A tyrosine set in a short loop, just past a proline and a serine, is the landmark of this site on a DUF2442 domain-containing protein from Bacteroidota. Beside the loop lie strands bearing a histidine and a run of acidic residues, with an arginine on a nearby helix. The binder is a 94-residue minibinder. The structures and the changes in binding all come from a computer model judging predicted interfaces, and none has been measured.

Target sequence: MGLFKDNITVDIDDNYLYLVIDNITYNFELKKISQRLYNANISDKKKFVLSPSKYGIHWFAIDEDLSISALLKMQTDI

Starting binder sequence: QKFRIIIYYRDPKGKRGKLEAERNSEDALKPLRKAAKSEEARKAIEETKGKLDEILKVEDPEKAEELAAEAEIILNEGFGPHLLFVFGVVPKNQ

In the starting model, the binder's third helix lies along the target's loop of Ser51, Pro52, Ser53 and Tyr55, while its strands face the target's His58 and the stretch from Asp63 to Ser67. Every mutation below is in the binder, and each variant is compared with the parent sequence, the best design up to that point.

If you make Arg16 to Leu, Ala68 to Trp and Glu72 to Gln, predicted binding falls sharply. The model can no longer place the binder reliably. In the parent, Arg16 on the second strand forms a salt bridge with the target's Glu64, while on the third helix Ala68 rests against target Pro52 and Glu72 hydrogen bonds to target Ser51 and Ser53. Removing two charges and adding a bulky ring offers several possible causes, and the variant is dropped.

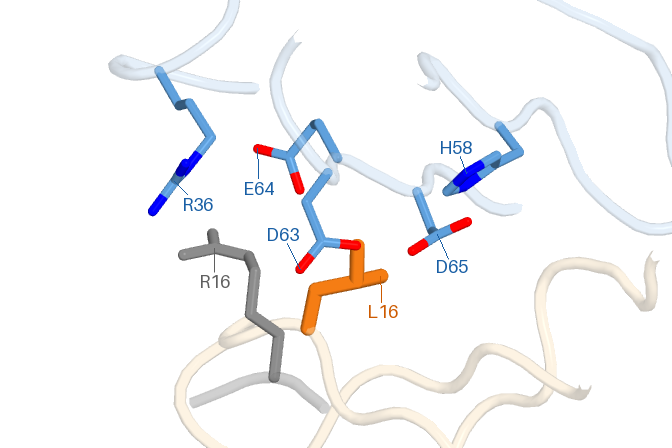
Arg16 to Leu, laid onto the parent's pose near target Arg36, Asp63 and Glu64, with the old side chain gray, the new one orange and target residues blue. Here and below, any dashes link polar atoms that lie close in one sampled model; a bond that most other predictions lack is treated as absent in the text.

Once Gly88 to Gln is introduced, the design becomes a tighter binder in the prediction. Neither residue makes a lasting contact with the target here, so the interface does not explain the gain. Glutamine may suit the third strand better than flexible glycine does. This variant becomes the parent sequence.

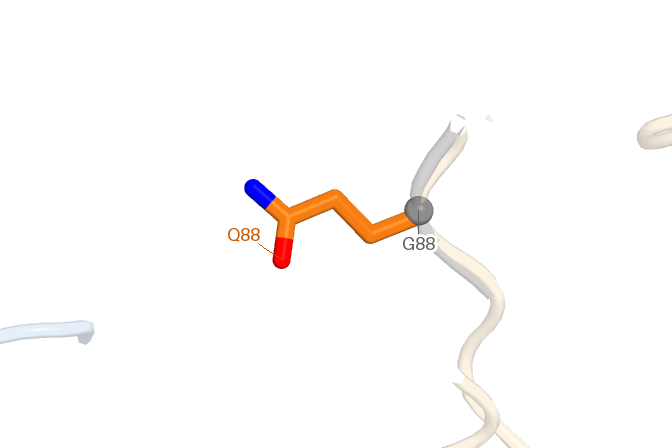
Gly88 to Gln, with no target residue near enough to be drawn.

With Tyr8 to Phe, Ala69 to Pro and Val86 to Ile, the modelled hold on the target loosens. Phe8 still meets the target's His58, and Ile86 reaches beyond target Asp65 to Ser51 and Gly56. Pro69 stays against the loop, but binder Glu72 loses touch with target Tyr55. Proline may be distorting the third helix, though it is not tested alone. The parent stays.

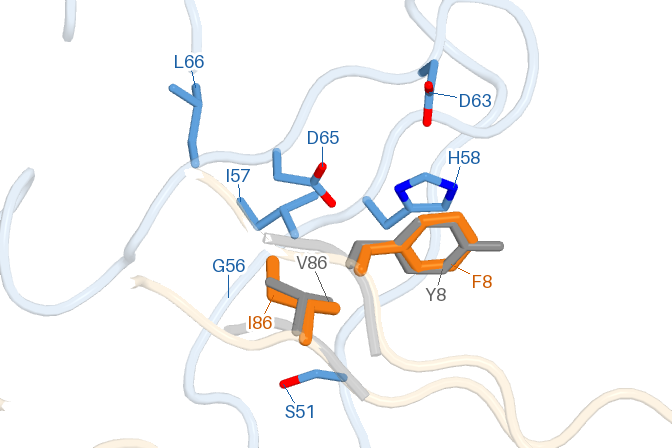
Val86 to Ile and Tyr8 to Phe, with target Ser51, Gly56, His58 and Asp65.

If Arg16 to Phe, Asn76 to Val and Phe87 to Gln were made, predicted binding would be badly compromised. No dependable docking emerges. The mutations remove the charge facing target Glu64, the amide lying against target Tyr55 and the ring covering target Pro52. Any of these losses could matter, and none of the mutations is kept.

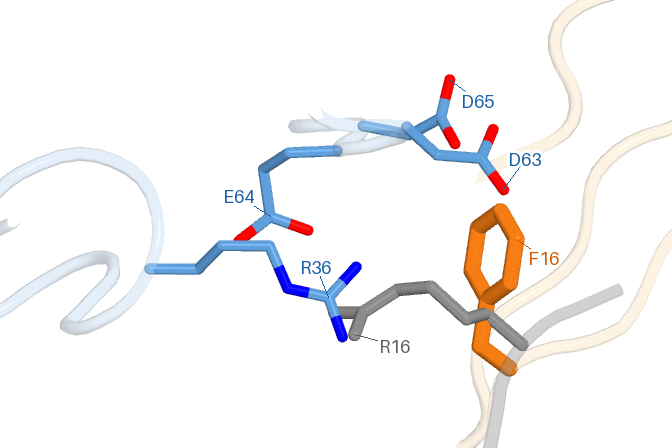
Arg16 to Phe, with target Arg36, Asp63, Glu64 and Asp65.

If you make Ala69 to Tyr and Asn76 to Ile, computed binding drops steeply. The binder's position again becomes uncertain. Ala69 sits close against the target's Pro52 and Ser53, where a tyrosine may not fit, and isoleucine offers target Tyr55 a branched hydrocarbon in place of an amide. The pair is discarded.

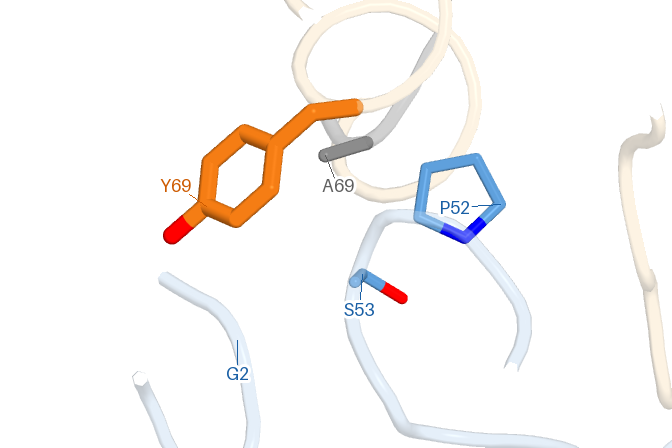
Ala69 to Tyr, with target Pro52 and Ser53.

Once Glu65 to Val and Ala68 to Met are introduced, the design is predicted to be a weaker binder. On the third helix, position 65 still only grazes the target's Pro52, and methionine leans on that proline as alanine did. Binder Arg10 actually gains contacts, including a salt bridge to target Asp65, so the contacts give no clear reason for the decline. The parent is unchanged.

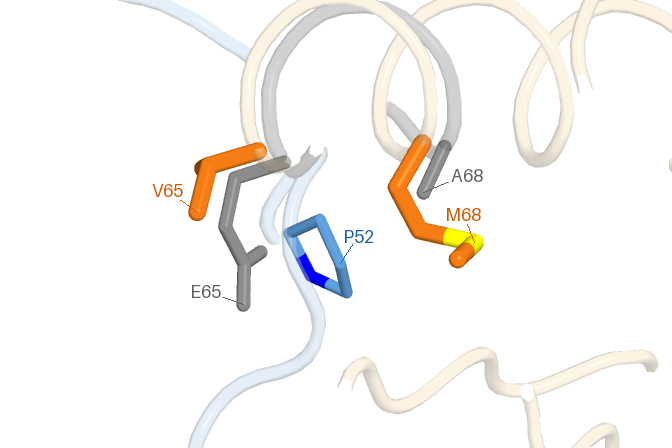
Ala68 to Met and Glu65 to Val, beside target Pro52.

With Leu84 to Ile and Lys92 to Glu, the predicted hold tightens. Leu84, on the third strand, touched the target's Tyr55, Asp65, Leu66 and Ser67, whereas isoleucine keeps only Ser67. Meanwhile binder Arg10 settles against target Asp65, and Val86 against target Gly56. A beta-branched residue may favor the strand and help seat its neighbors, but Glu92, in a loop clear of the target, could also contribute. Both are carried forward.

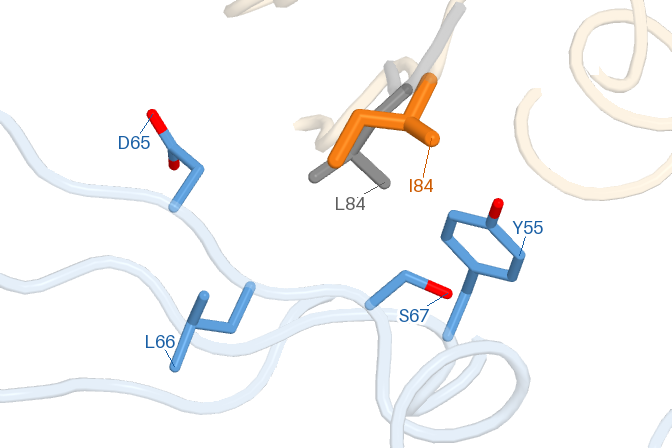
Leu84 to Ile, with target Tyr55, Asp65, Leu66 and Ser67.

If Arg16 to Lys, Glu65 to Asp and Ile73 to Ser were made, modelled binding would suffer severely. The complex has no trustworthy arrangement. Lysine retains the charge but lacks the flat guanidinium group of Arg16, which lies against the target's Arg36 despite their like charge and bonds to the backbone of target Asp63. Serine also takes away the bulk that Ile73 sets against target Ser53. The causes cannot be separated, and the parent stands.

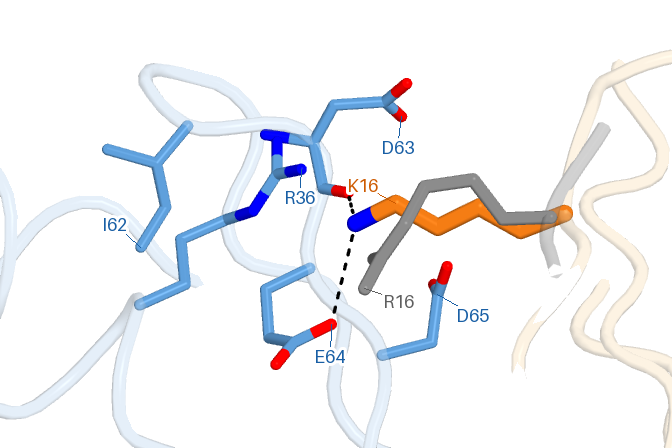
Arg16 to Lys, with target Arg36, Asp63 and Glu64.

If you make Phe87 to Asp, predicted binding goes down a long way. This mutation alone is enough to leave the docking unresolved. Phe87 extends from the third strand onto the target's Pro52, and aromatic rings pair well with proline. Aspartate probably forfeits that packing and puts a charge in a nonpolar spot, so phenylalanine stays.

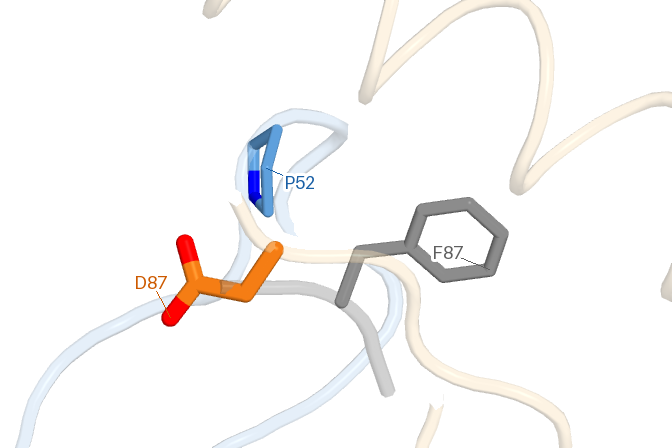
Phe87 to Asp, laid onto the parent's pose beside target Pro52.

Once Leu52 to Tyr and Leu83 to Phe are introduced, the design becomes a tighter binder by the model's estimate. Tyr52, on the second helix, has no stable target contact, and Phe83, in a loop, only brushes the target's Tyr55. Elsewhere, binder Gln88 gains target Phe60 and Arg16 rests on target Asp63, while Tyr8 and Arg10 ease off target Asp65 and Ile84 leaves target Ser67. The benefit looks indirect, perhaps a small reseating of the binder. Both mutations join the parent sequence.

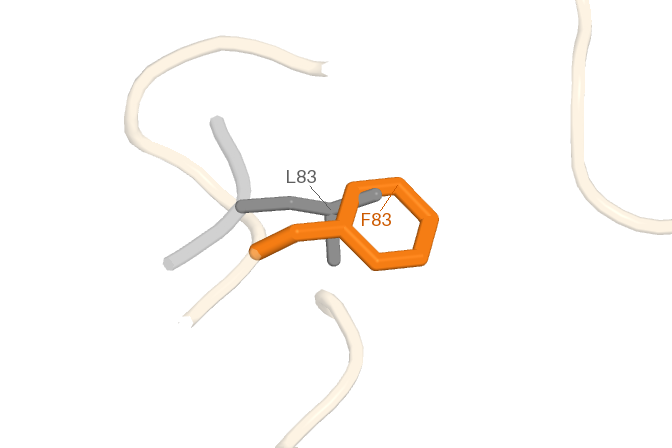
Leu83 to Phe, with no target residue within drawing range.

With Arg10 to Tyr, Glu65 to Asn and Phe83 to Asn, the computed hold loosens greatly. On the first strand, Tyr10 preserves the hydrogen bond to the backbone of target Asp65 but loses the salt bridge to target Glu64. Asn65 moves closer to target Pro52, and Asn83 still skims target Tyr55. The missing charge is a plausible cause, although binder Gln88 also parts from target Phe60. The variant is set aside.

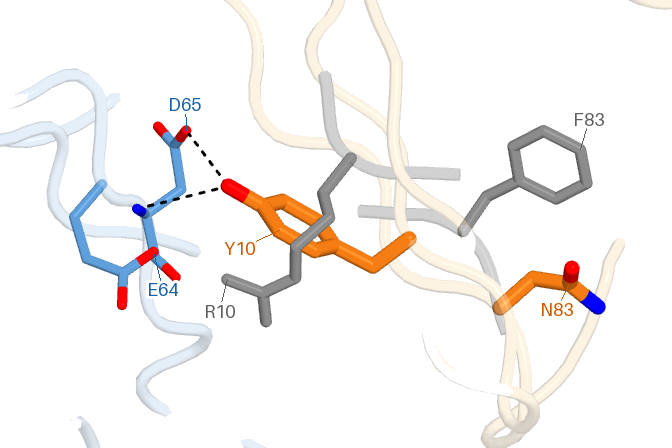
Arg10 to Tyr and Phe83 to Asn, with target Glu64 and Asp65.

If Gln88 to Gly were made, binding would be expected to weaken. In this parent the glutamine lies against the target's Val49 and Phe60, and glycine gives up that packing. Binder Arg16 also loses its grip on target Asp63. The reversal agrees with the earlier gain at this position, whether through contact or strand stability, and Gln88 is retained.

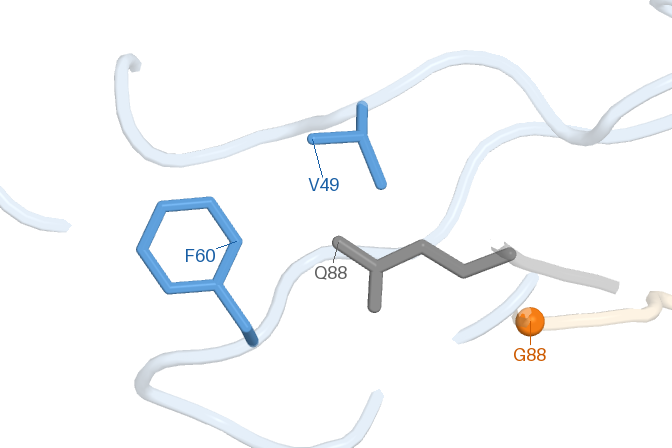
Gln88 to Gly, with target Val49 and Phe60.

If you make Tyr9 to Phe, Ala69 to Ser and Phe85 to Tyr, predicted binding goes up. Ser69 is small enough to sit against the target's Pro52 and Ser53 as alanine did. Phe9 loses a faint contact with target Asp65, and Tyr85 remains at the fringe of target Tyr55. Binder Tyr8 regains target Asp65 and Ile84 regains target Ser67, while Arg16 leaves target Asp63 and Gln88 leaves target Phe60. No single mutation can be credited, and all three enter the parent sequence.

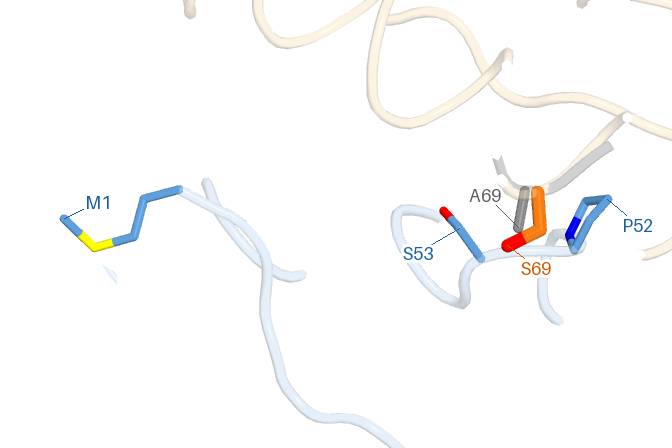
Ala69 to Ser, with target Met1, Pro52 and Ser53.

Once Arg16 to Tyr and Ser69 to Leu are introduced, the design is modelled as a much weaker binder. It finds no settled place on the target. Tyrosine cannot form the salt bridge to target Glu64, and leucine may crowd target Pro52 and Ser53. Either reading fits the earlier substitutions at these positions, and neither mutation is kept.

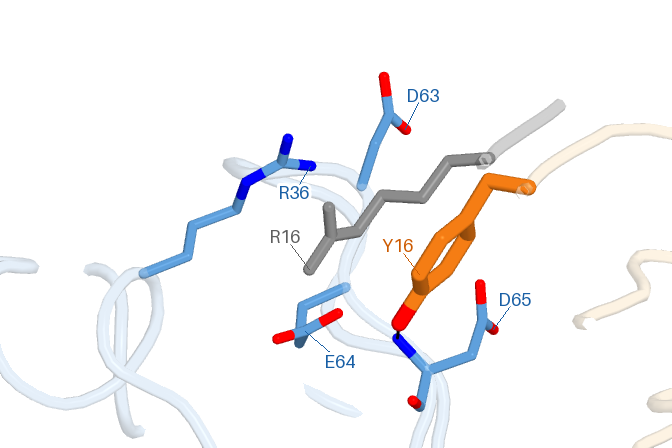
Arg16 to Tyr, with target Arg36, Asp63 and Glu64.

With Asn76 to His, the predicted hold loosens markedly. Asn76 now both touches the target's Tyr55 and hydrogen bonds to it, and histidine keeps the touch but loses the bond. Target Tyr55 also trades its contact with binder Glu72 for one with Ile73. The compact amide appears to have the geometry this tyrosine needs, consistent with the poor showing of the valine and isoleucine variants. Asparagine stays.

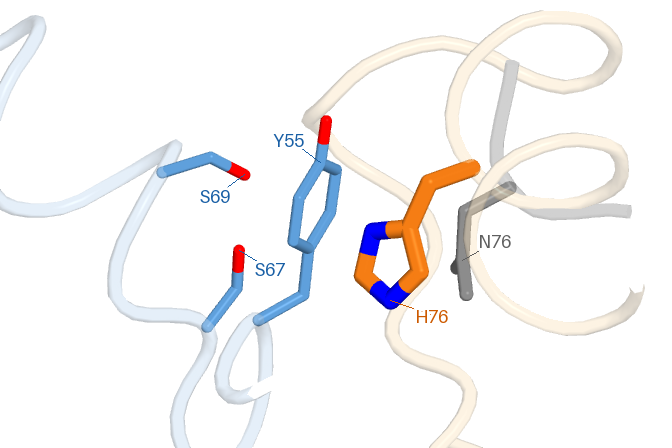
Asn76 to His, with target Tyr55 and Ser67.

If Glu72 to Ala, Glu77 to Ile and Tyr85 to Asp were made, computed binding would be heavily compromised. The model cannot commit to a bound position. Alanine removes the hydrogen bonds from Glu72 to target Ser51 and to the side chain and backbone of target Ser53. Glu77 and Tyr85 are marginal contacts, for target Met1 and Tyr55 respectively, though aspartate could unsettle the third strand. The variant is dropped.

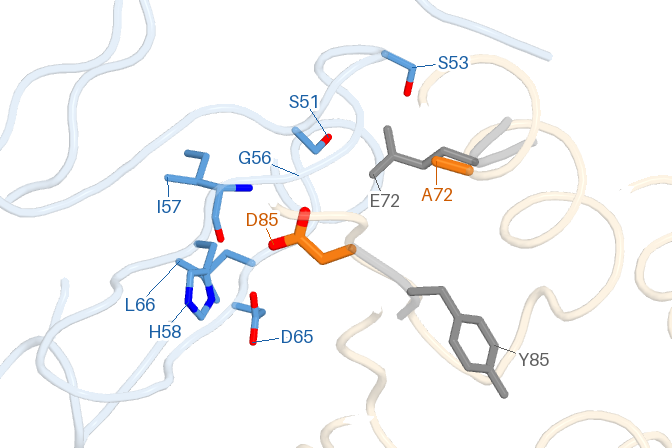
Glu72 to Ala and Tyr85 to Asp, laid onto the parent's pose with target Ser51, Ser53 and Asp65.

If you make Tyr8 to Phe and Ala68 to Gly, predicted binding goes down. Phe8 keeps the contacts with target His58 and Asp65, but glycine hardly reaches target Pro52 and tends to destabilize a helix. That is a reasonable explanation, although both variants carrying Phe8 fare worse, so the lost hydroxyl may matter too. The parent remains.

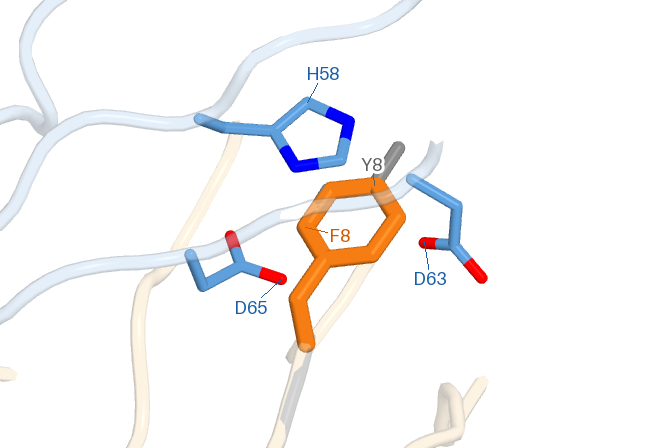
Tyr8 to Phe, with target His58, Asp63 and Asp65.

Once Glu72 to Phe and Ile73 to Leu are introduced, the design is expected to be a far weaker binder. Its placement becomes unreliable. A phenyl ring cannot accept hydrogen bonds from the target's serines as the carboxylate does, which seems more serious than reshaping the residue beside target Ser53. Both mutations are left behind.

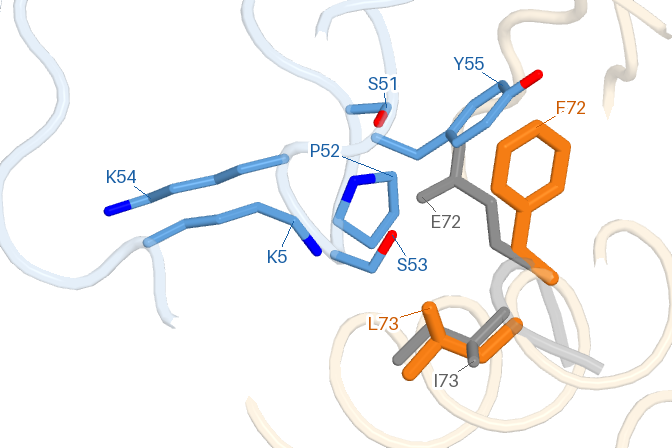
Glu72 to Phe and Ile73 to Leu, laid onto the parent's pose with target Ser51, Ser53 and Tyr55.

With Glu72 to Ala and Glu77 to Leu, the modelled hold loosens drastically. Again no convincing complex forms, this time with binder Tyr85 intact. Since Glu77 only grazes the target's Met1, losing the Glu72 hydrogen bonds is the likelier cause. The parent is kept.

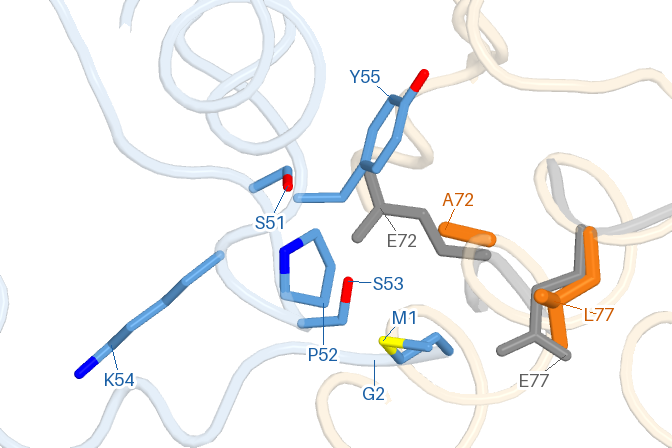
Glu72 to Ala and Glu77 to Leu, laid onto the parent's pose with target Met1, Ser51 and Ser53.

The best design overall therefore carries Tyr9 to Phe, Leu52 to Tyr, Ala69 to Ser, Leu83 to Phe, Leu84 to Ile, Phe85 to Tyr, Gly88 to Gln and Lys92 to Glu. It is predicted to bind far better than the start, with a confidently modelled interface.

Final binder sequence: QKFRIIIYFRDPKGKRGKLEAERNSEDALKPLRKAAKSEEARKAIEETKGKYDEILKVEDPEKAEELASEAEIILNEGFGPHFIYVFQVVPENQ

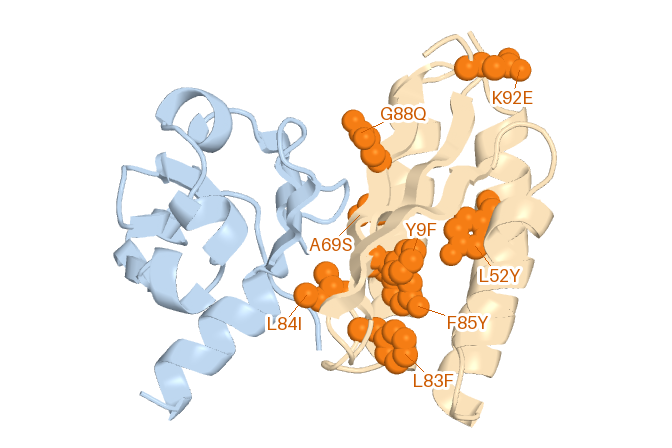
The whole final complex, with the target pale blue, the binder pale orange and side chains that differ from the start as orange spheres.

At the target's loop, the predictions favor an aromatic ring at binder position 87 against Pro52 and an asparagine at 76 bonded to Tyr55, each supported by a single mutation. They also favor glutamate at 72 for the target's Ser51 and Ser53, small residues at 68 and 69, and isoleucine at 73. Along the target's strands, they favor arginines at binder positions 10 and 16 facing Glu64, Tyr8 against His58, and the branched Ile84 and Val86 against Ser67 and Gly56, though these preferences all come from combined mutations. Glutamine beats glycine at 88 in both directions.

The changes to avoid, by these predictions, are a charge at 87, histidine at 76 and probably any replacement of Glu72 or either arginine, along with bulky or helix-breaking residues at 68 and 69. The predicted gains come mostly from the rim of the interface and beyond, with the central polar contacts left in place.